# Minibinder variants against a TfoX N-terminal domain-containing protein

The target is a TfoX N-terminal domain-containing protein from Pseudomonadota.

Target sequence: MSVSREYVTFVLDQLAPLGVVETRRMFGCVALFQAGRMFALLDGDAQLYIKADDQNRERFIAEGFPPFTYVTTRRSGGQQEVTLGYYRIAEELVEDNQELLRWAHEGLAAAMRTPEKKPRKTTKKPGVKA

Starting binder: SNNFTPDEFFFDHYDEVREALRPAVEEYLGGKPVSDDELEKLMDRFHDDFYEMLEEGVKLEDFEEELKKRMPELMQ

Predicted starting complex, target first:
Amino acid sequence: MSVSREYVTFVLDQLAPLGVVETRRMFGCVALFQAGRMFALLDGDAQLYIKADDQNRERFIAEGFPPFTYVTTRRSGGQQEVTLGYYRIAEELVEDNQELLRWAHEGLAAAMRTPEKKPRKTTKKPGVKA
Amino acid sequence: SNNFTPDEFFFDHYDEVREALRPAVEEYLGGKPVSDDELEKLMDRFHDDFYEMLEEGVKLEDFEEELKKRMPELMQ
């Protein structure tokens, strides 16, 4: 089950004041990026989750916003719950442009505070052109 | 478990997993190329299996070879 293109477009329109927001489909979710940094995601039920870290997590918790959690099923039949560092904001906030942008900025701040995995550099030696 | 948090696996290494899956699927299909659309469907279908492989200690660099071994079972 995938998130509708109409809903993705609606969220991107609401986020337009942030500037360019790029999207990628990953495991049935739509990940939202700015400047190469993932700050939010939309799940298959059209729920919007905002990136949290140690500095802003308490703000999400104070609002009662739950983390993104899903269950994986082992081939043996066992199940495991996986929790991600993204917190669902209330649907009415997604429709409130100012509140959405406030929480989106929280996600961007967390993304910028997270050490970026070093981009894989080319293995070409400096100053050499073949 | 591996050196990856759930966030890192779920998002940061998506392309690496997809590019490990592609040759394993193509070998299973007798060398026939898999379309990007079909590959994305298989990524979704095997999501739980990828996570199980990580829990079993399969390193990301070994995913391609491990997926080749498991592909007949995965495709059932």

All structures and binding effects described here are computed predictions, not measurements.

## Helix 1 and the target surface around M26

The first variant, F10L+F11M in the binder's helix 1, is predicted to bind worse than the starting design, which remains the incumbent (the best design so far). Originally F10 rests on target F27 and L84, and F11 on target M26, M38 and Y86. Smaller side chains may cover this hydrophobic surface less well, but the variant has no reliable pose to confirm that.

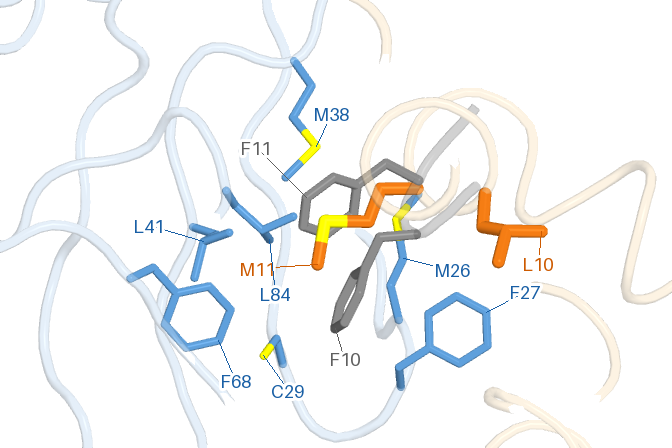
F10L+F11M near target M26, F27, M38 and L84, with old side chains in gray, new ones in orange and target residues in blue. These views use one predicted model apiece and draw its polar contacts as dashes; the description keeps to bonds found in a majority of the models.

Y14F comes out far behind in the prediction. The incumbent's Y14 lies against target M26 and F27, whereas the variant cannot be placed with confidence. Only a hydroxyl is removed, so that group appears to matter, though these contacts do not show why.

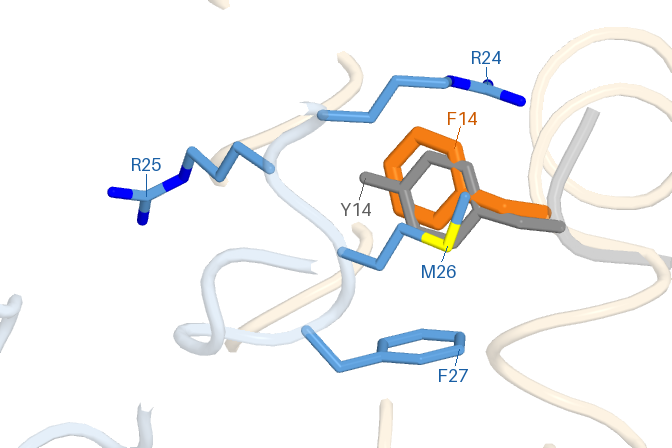
Y14F laid onto the incumbent's pose, beside target R24, R25, M26 and F27.

P6F+Y14F is a large predicted loss. Binder P6 normally touches target V82, and the variant's position on the target is again uncertain. A larger hydrophobic residue at position 6 evidently does not make up for Y14F.

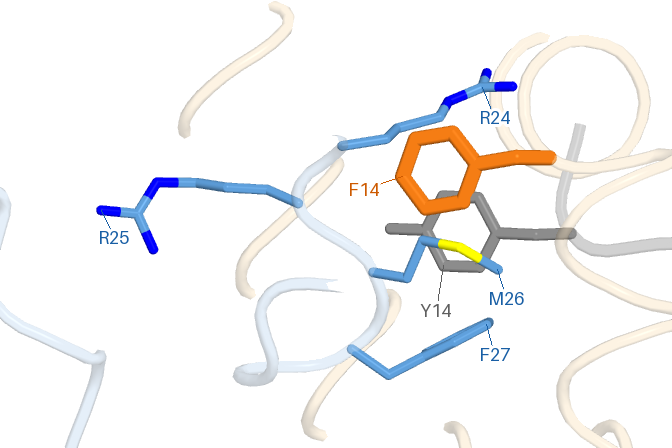
The Y14F substitution of P6F+Y14F, with target R24, R25, M26 and F27.

With D15E, the binder is predicted to bind worse. Its D15 forms a salt bridge with target R24, and glutamate keeps the charge while adding a methylene. The extra reach may suit that pairing poorly, although there is no dependable model of the new contacts.

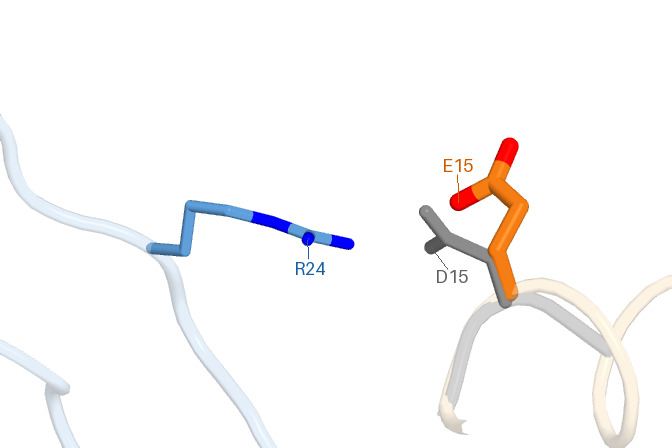
D15E laid onto the incumbent's pose, next to target R24.

D7G+R18E comes out far ahead in the prediction and becomes the incumbent. Before, D7 presses a charged group against hydrophobic target L84, and R18 sits near the equally positive target R24. Now G7 only grazes target Y70, V82 and L84, and E18 has no consistent partner. The binder shifts: F11 gains contact with target F27, and E8 trades its salt bridge with target K117 for packing on target L84 and a hydrogen bond to the backbone of target G85. Relief of either mismatch could explain the gain, and the two are not tested separately.

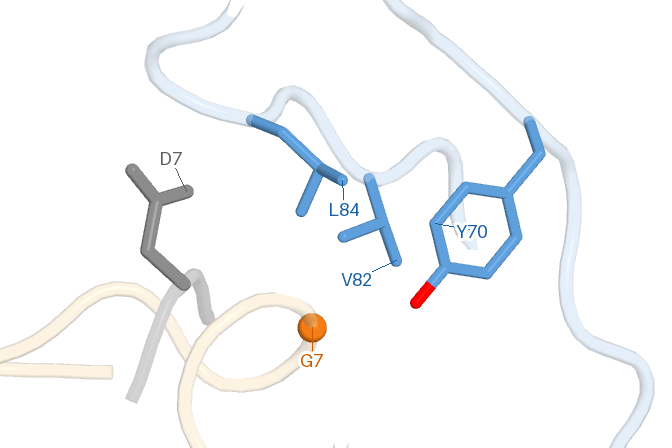
D7G with target Y70, V82 and L84, the old binder laid onto the new pose.

F11W is a predicted loss against this new incumbent. Binder F11 sits among target M26, F27, C29, M38 and L84. Tryptophan keeps those neighbors, reaches target L41 and F68, and hydrogen-bonds to target Y70, while the pose moves. The added contacts do not explain the loss, but the larger ring may fit only by displacing the binder.

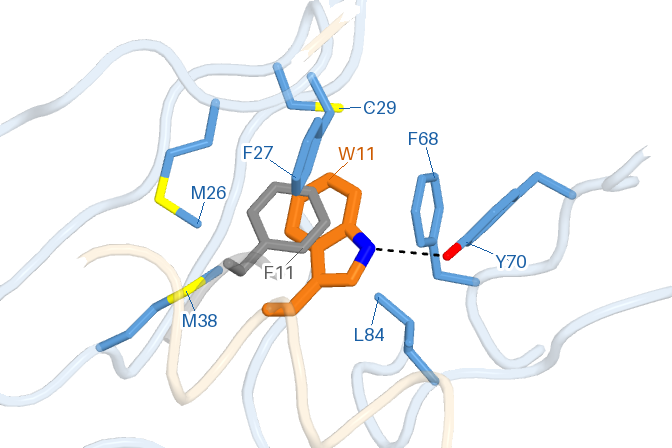
F11W among target M26, F27, C29, M38, F68, Y70 and L84.

## Helix 2 and the target stretch from Y70 to R75

H47Q+D48Q, in helix 2, is predicted to bind far worse. Like H47, Q47 touches target F27 and Y70 and hydrogen-bonds to the latter. D48 lies against target T72 and bonds to the backbone of target T73, while Q48 bonds to target T72 and Q80 instead. Binder E52 also gains a salt bridge with target R74. Losing the ring at 47, or the charge and backbone bond at 48, may outweigh these additions.

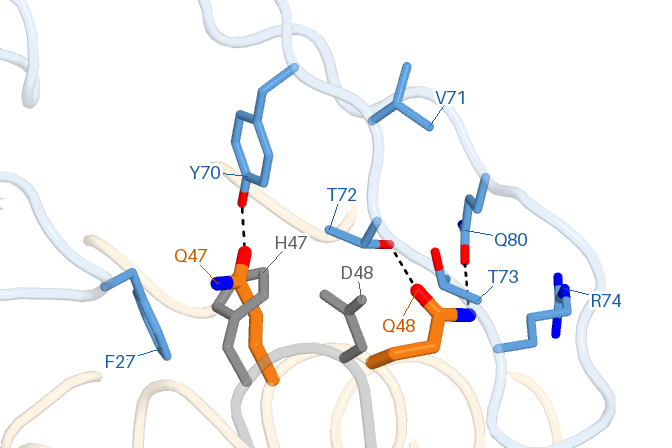
H47Q+D48Q with target F27, Y70, T72, T73, R74 and Q80.

A large predicted loss follows from E52A. The glutamate lies along target R74 and hydrogen-bonds to the backbone of target R75, while alanine scarcely reaches R75. The binder moves, and its E55 loses a hydrogen bond to target Q80. New polar contacts from binder D48, Y51 and E56 to target T72, Q80 and R75, respectively, apparently cannot replace the anchoring by E52.

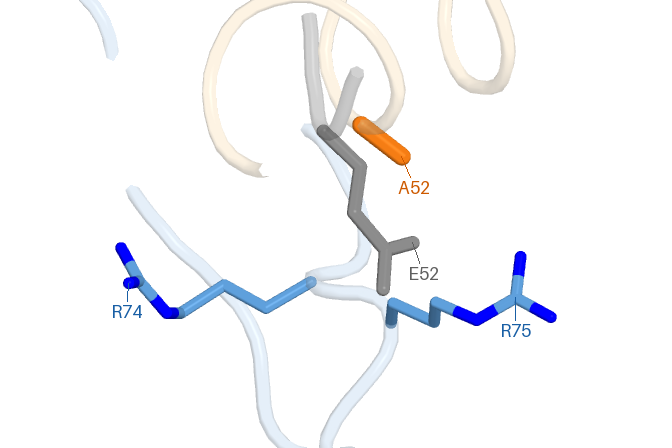
E52A beside target R74 and R75.

## The binder's N-terminal loop and target T83

T5N is predicted to bind better and is carried forward. T5, in the loop before helix 1, makes no lasting contact with the target. Asparagine hydrogen-bonds to the backbone of target T83, and the pose adjusts. Its amide reaches farther than the threonine hydroxyl, which probably lets it secure this edge of the interface.

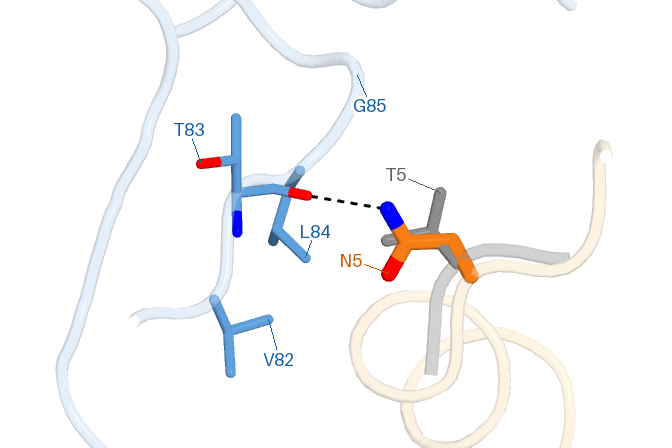
T5N alongside target V82, T83, L84 and G85.

## The helices around target F27 and the neighboring arginines

D44G+E73I comes out about level in the prediction and is not kept. Binder D44 touches target F27 and hydrogen-bonds to its backbone, and glycine gives up nearly all of that. In helix 3, I73 rests against target R75 as E73 does. Neither acid seems essential, unless the two effects cancel.

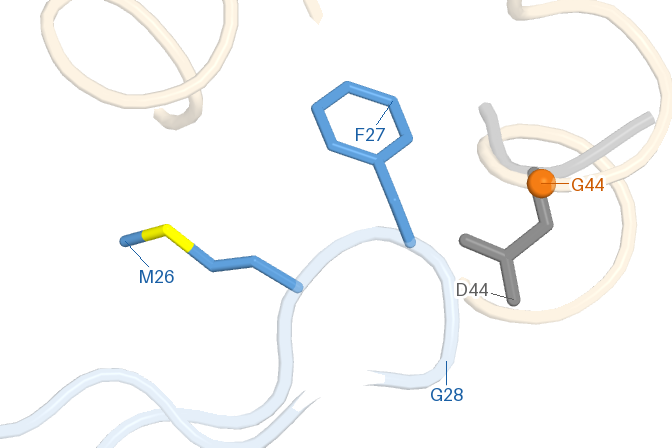
D44G next to target M26, F27 and G28.

F10L+H47Y brings a predicted gain and takes over as the incumbent. L10 keeps the contact that F10 has with target F27. Y47 retains the histidine's packing on target F27 and Y70 and its hydrogen bond to Y70, and also extends to target T72. Wider coverage by the larger ring is a plausible cause, but a contribution from L10 cannot be separated out.

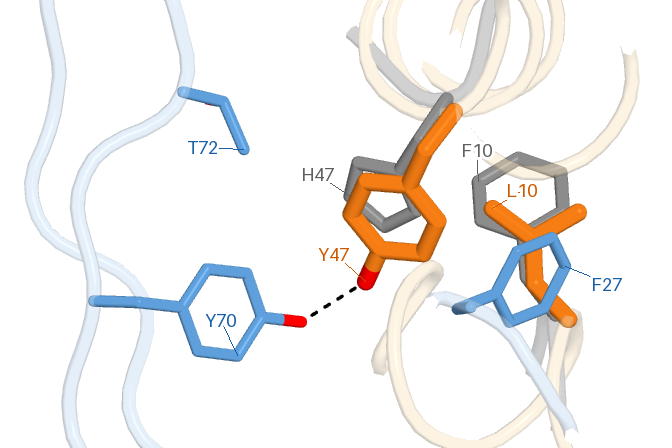
F10L+H47Y with target F27, Y70 and T72.

Y47L+E52L falls behind in the prediction. L47 still meets target F27 and Y70, but loses both the hydrogen bond and the contact with target T72. L52 leans on target R75 without the glutamate's backbone bond or its contact with target R74. Hydrophobic packing alone seems insufficient at one or both positions.

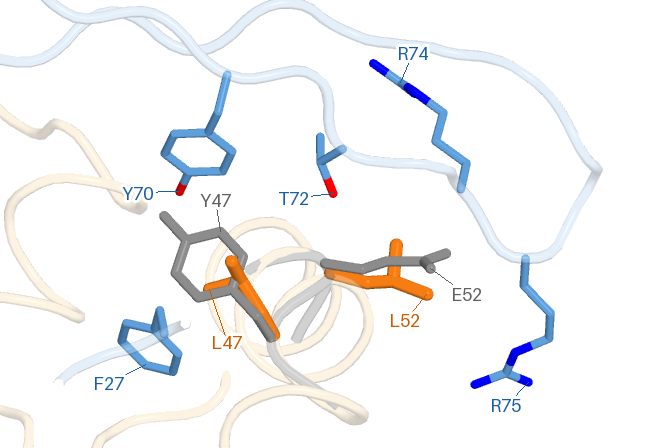
Y47L+E52L with target F27, Y70, T72, R74 and R75.

The helix 2 pair E40K+E52D is predicted to bind worse. E40 forms a salt bridge with target R25, which the positively charged lysine hardly touches. D52 preserves the glutamate's contacts and adds a salt bridge with target R74, though binder E55 loses its bond to target Q80. The charge reversal is a likely cost, but the shorter acid at 52 may share in it.

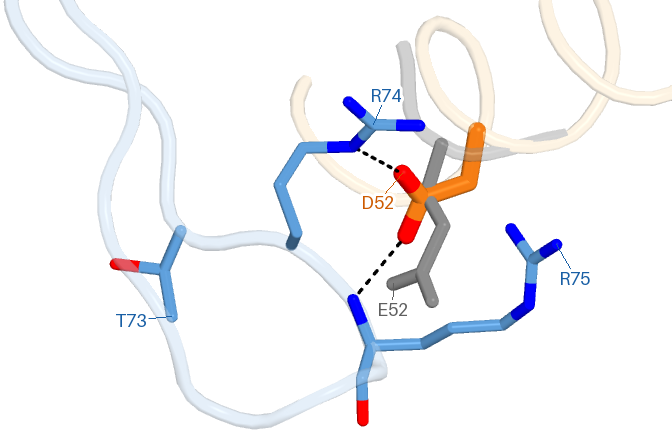
E52D beside target T73, R74 and R75.

For F11M+Y51W, the result is a predicted loss. M11 keeps target M26 and M38 and picks up target L41, but lets go of target F27, C29 and L84. In helix 2, W51 stays on target T72 and V82 while losing the tyrosine's packing and hydrogen bond with target Q80. Either a less well filled hydrophobic patch or the missing polar contact could be responsible.

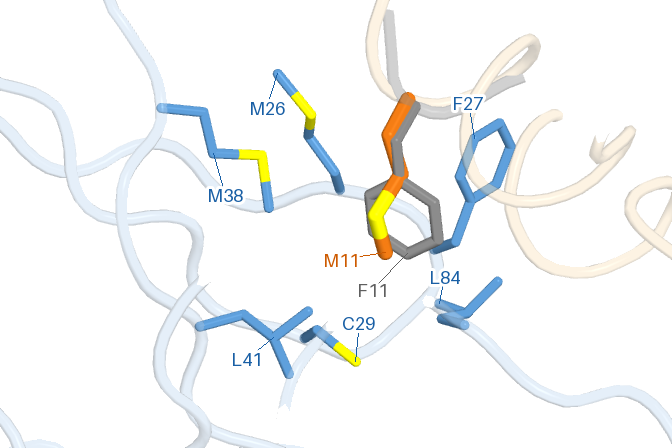
F11M among target M26, F27, C29, M38, L41 and L84.

Y14R+L74K lands far behind the incumbent in the prediction. Y14 lies across target R24, M26 and F27. Arginine keeps the latter two and bonds to the backbone of target R25, but brings a positive charge close to target R24. In helix 3, L74 only brushes target R75, and K74 has no stable contact. Target R75 also switches its salt bridge from binder D49 to E52 and ends up near binder R70. Charge repulsion at either site may add to the cost of removing the tyrosine.

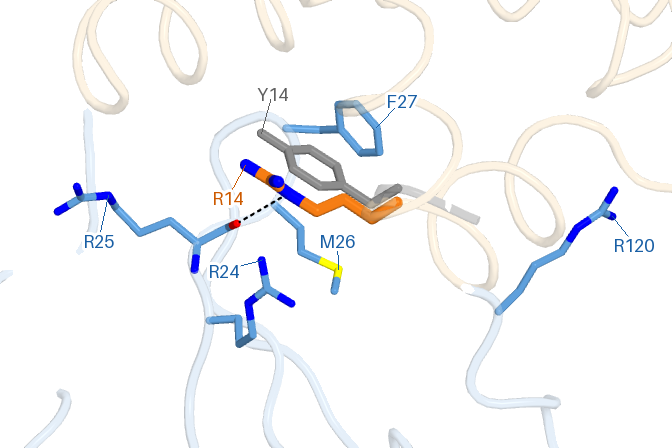
Y14R with target R24, R25, M26, F27 and R120.

E40D+D44L leaves predicted binding about unchanged, so the incumbent stays. D40 maintains the salt bridge with target R25. L44 still touches target F27 but cannot make the aspartate's hydrogen bonds to the backbone of target F27 and G28. As with D44G, those bonds appear to contribute little.

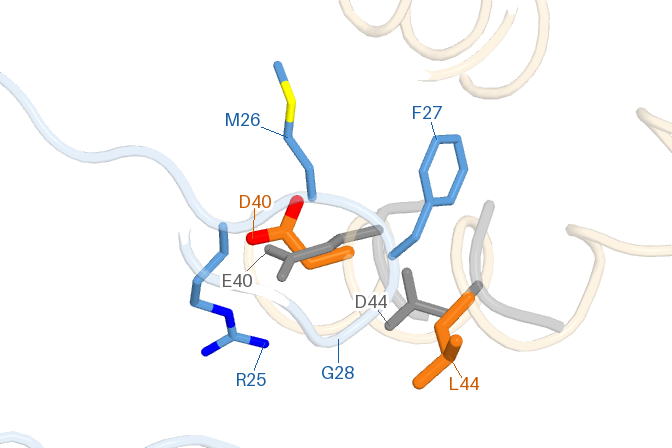
E40D+D44L near target R25, M26, F27 and G28.

Y14M+E52D is predicted to bind far worse. M14 keeps the tyrosine's neighbors and adds target F33, while D52 holds the backbone bond to target R75 and pairs with target R74. Elsewhere, some contacts form, but binder E40 and E55 lose their bonds to target R25 and Q80, respectively. The contacts do not readily explain so large a drop, though it agrees with the other variants lacking Y14.

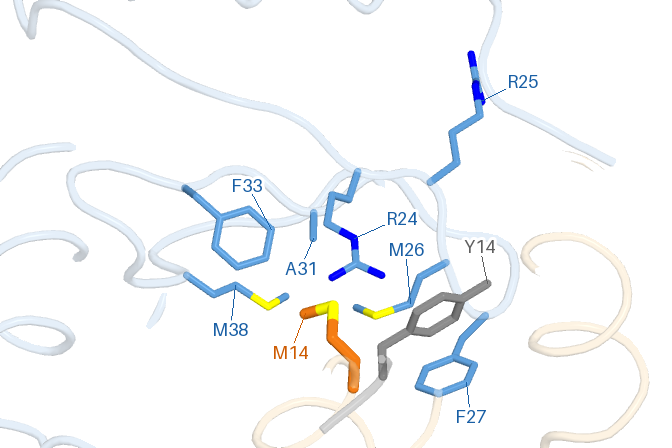
Y14M with target R24, M26, F27, F33 and M38.

## Helix 1 and the target's basic C-terminal tail

H13Y+D15H ties roughly with the incumbent in the prediction and is not carried forward. H13 only skims target K117 and R120, whereas Y13 settles against K117. H15 gives up the aspartate's salt bridges with target R24 and R120 and its contact with target T122. The new packing may offset that loss, or these contacts may simply count for little.

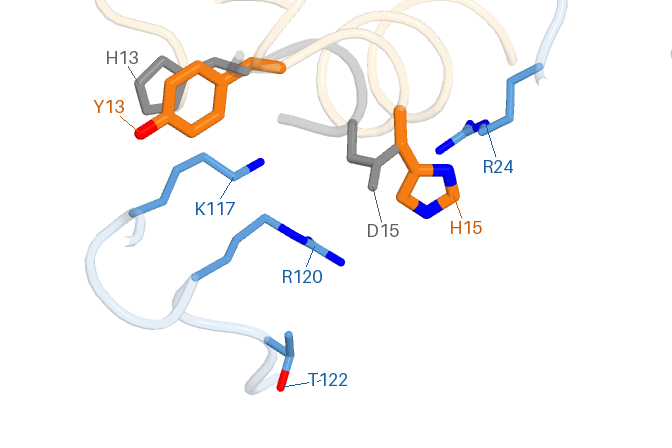
H13Y+D15H with target R24, K117, R120 and T122.

## The whole interface

The best design overall carries T5N+D7G+F10L+R18E+H47Y. It is predicted to bind far better than the starting design, and its interface is modelled with confidence.

Final binder: SNNFNPGEFLFDHYDEVEEALRPAVEEYLGGKPVSDDELEKLMDRFYDDFYEMLEEGVKLEDFEEELKKRMPELMQ

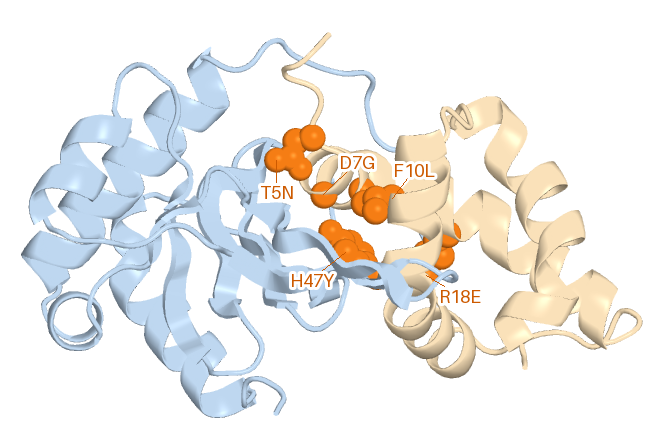
The final complex, with the target in pale blue, the binder in pale orange and side chains that differ from the start as orange spheres.

The predictions favor a hydrophobic center in which binder L10, F11, Y14, M43, Y47 and F50 surround target F27. Position 11 does best with phenylalanine, which also covers target M26, C29, M38 and L84. Position 14 favors tyrosine, since every variant replacing it is a large predicted loss, even with phenylalanine. At 47 and 51, tyrosines combine packing with hydrogen bonds to target Y70 and Q80, although the evidence for both comes from paired substitutions.

Around that center, the predictions favor acids facing the target's basic residues. E52, against target R74 and the R75 backbone, has the clearest support. In the final model, binder D15 pairs with target R24 and R120, E18 with target R24 and K124, E40 with target R25, D49 with target R75, and E55 with target R74. Near target T83 and L84, the favored design has asparagine at 5 for a backbone hydrogen bond and glycine at 7, where the binder lies close to the target. Binder position 44 appears tolerant.

The changes to avoid, on these predictions, are positive charges near target R24 and R25, extra bulk at binder position 11, a longer acid at 15, and nonpolar side chains at 52. Extra contacts alone are a poor guide, as several variants gain them and still come out behind in the prediction.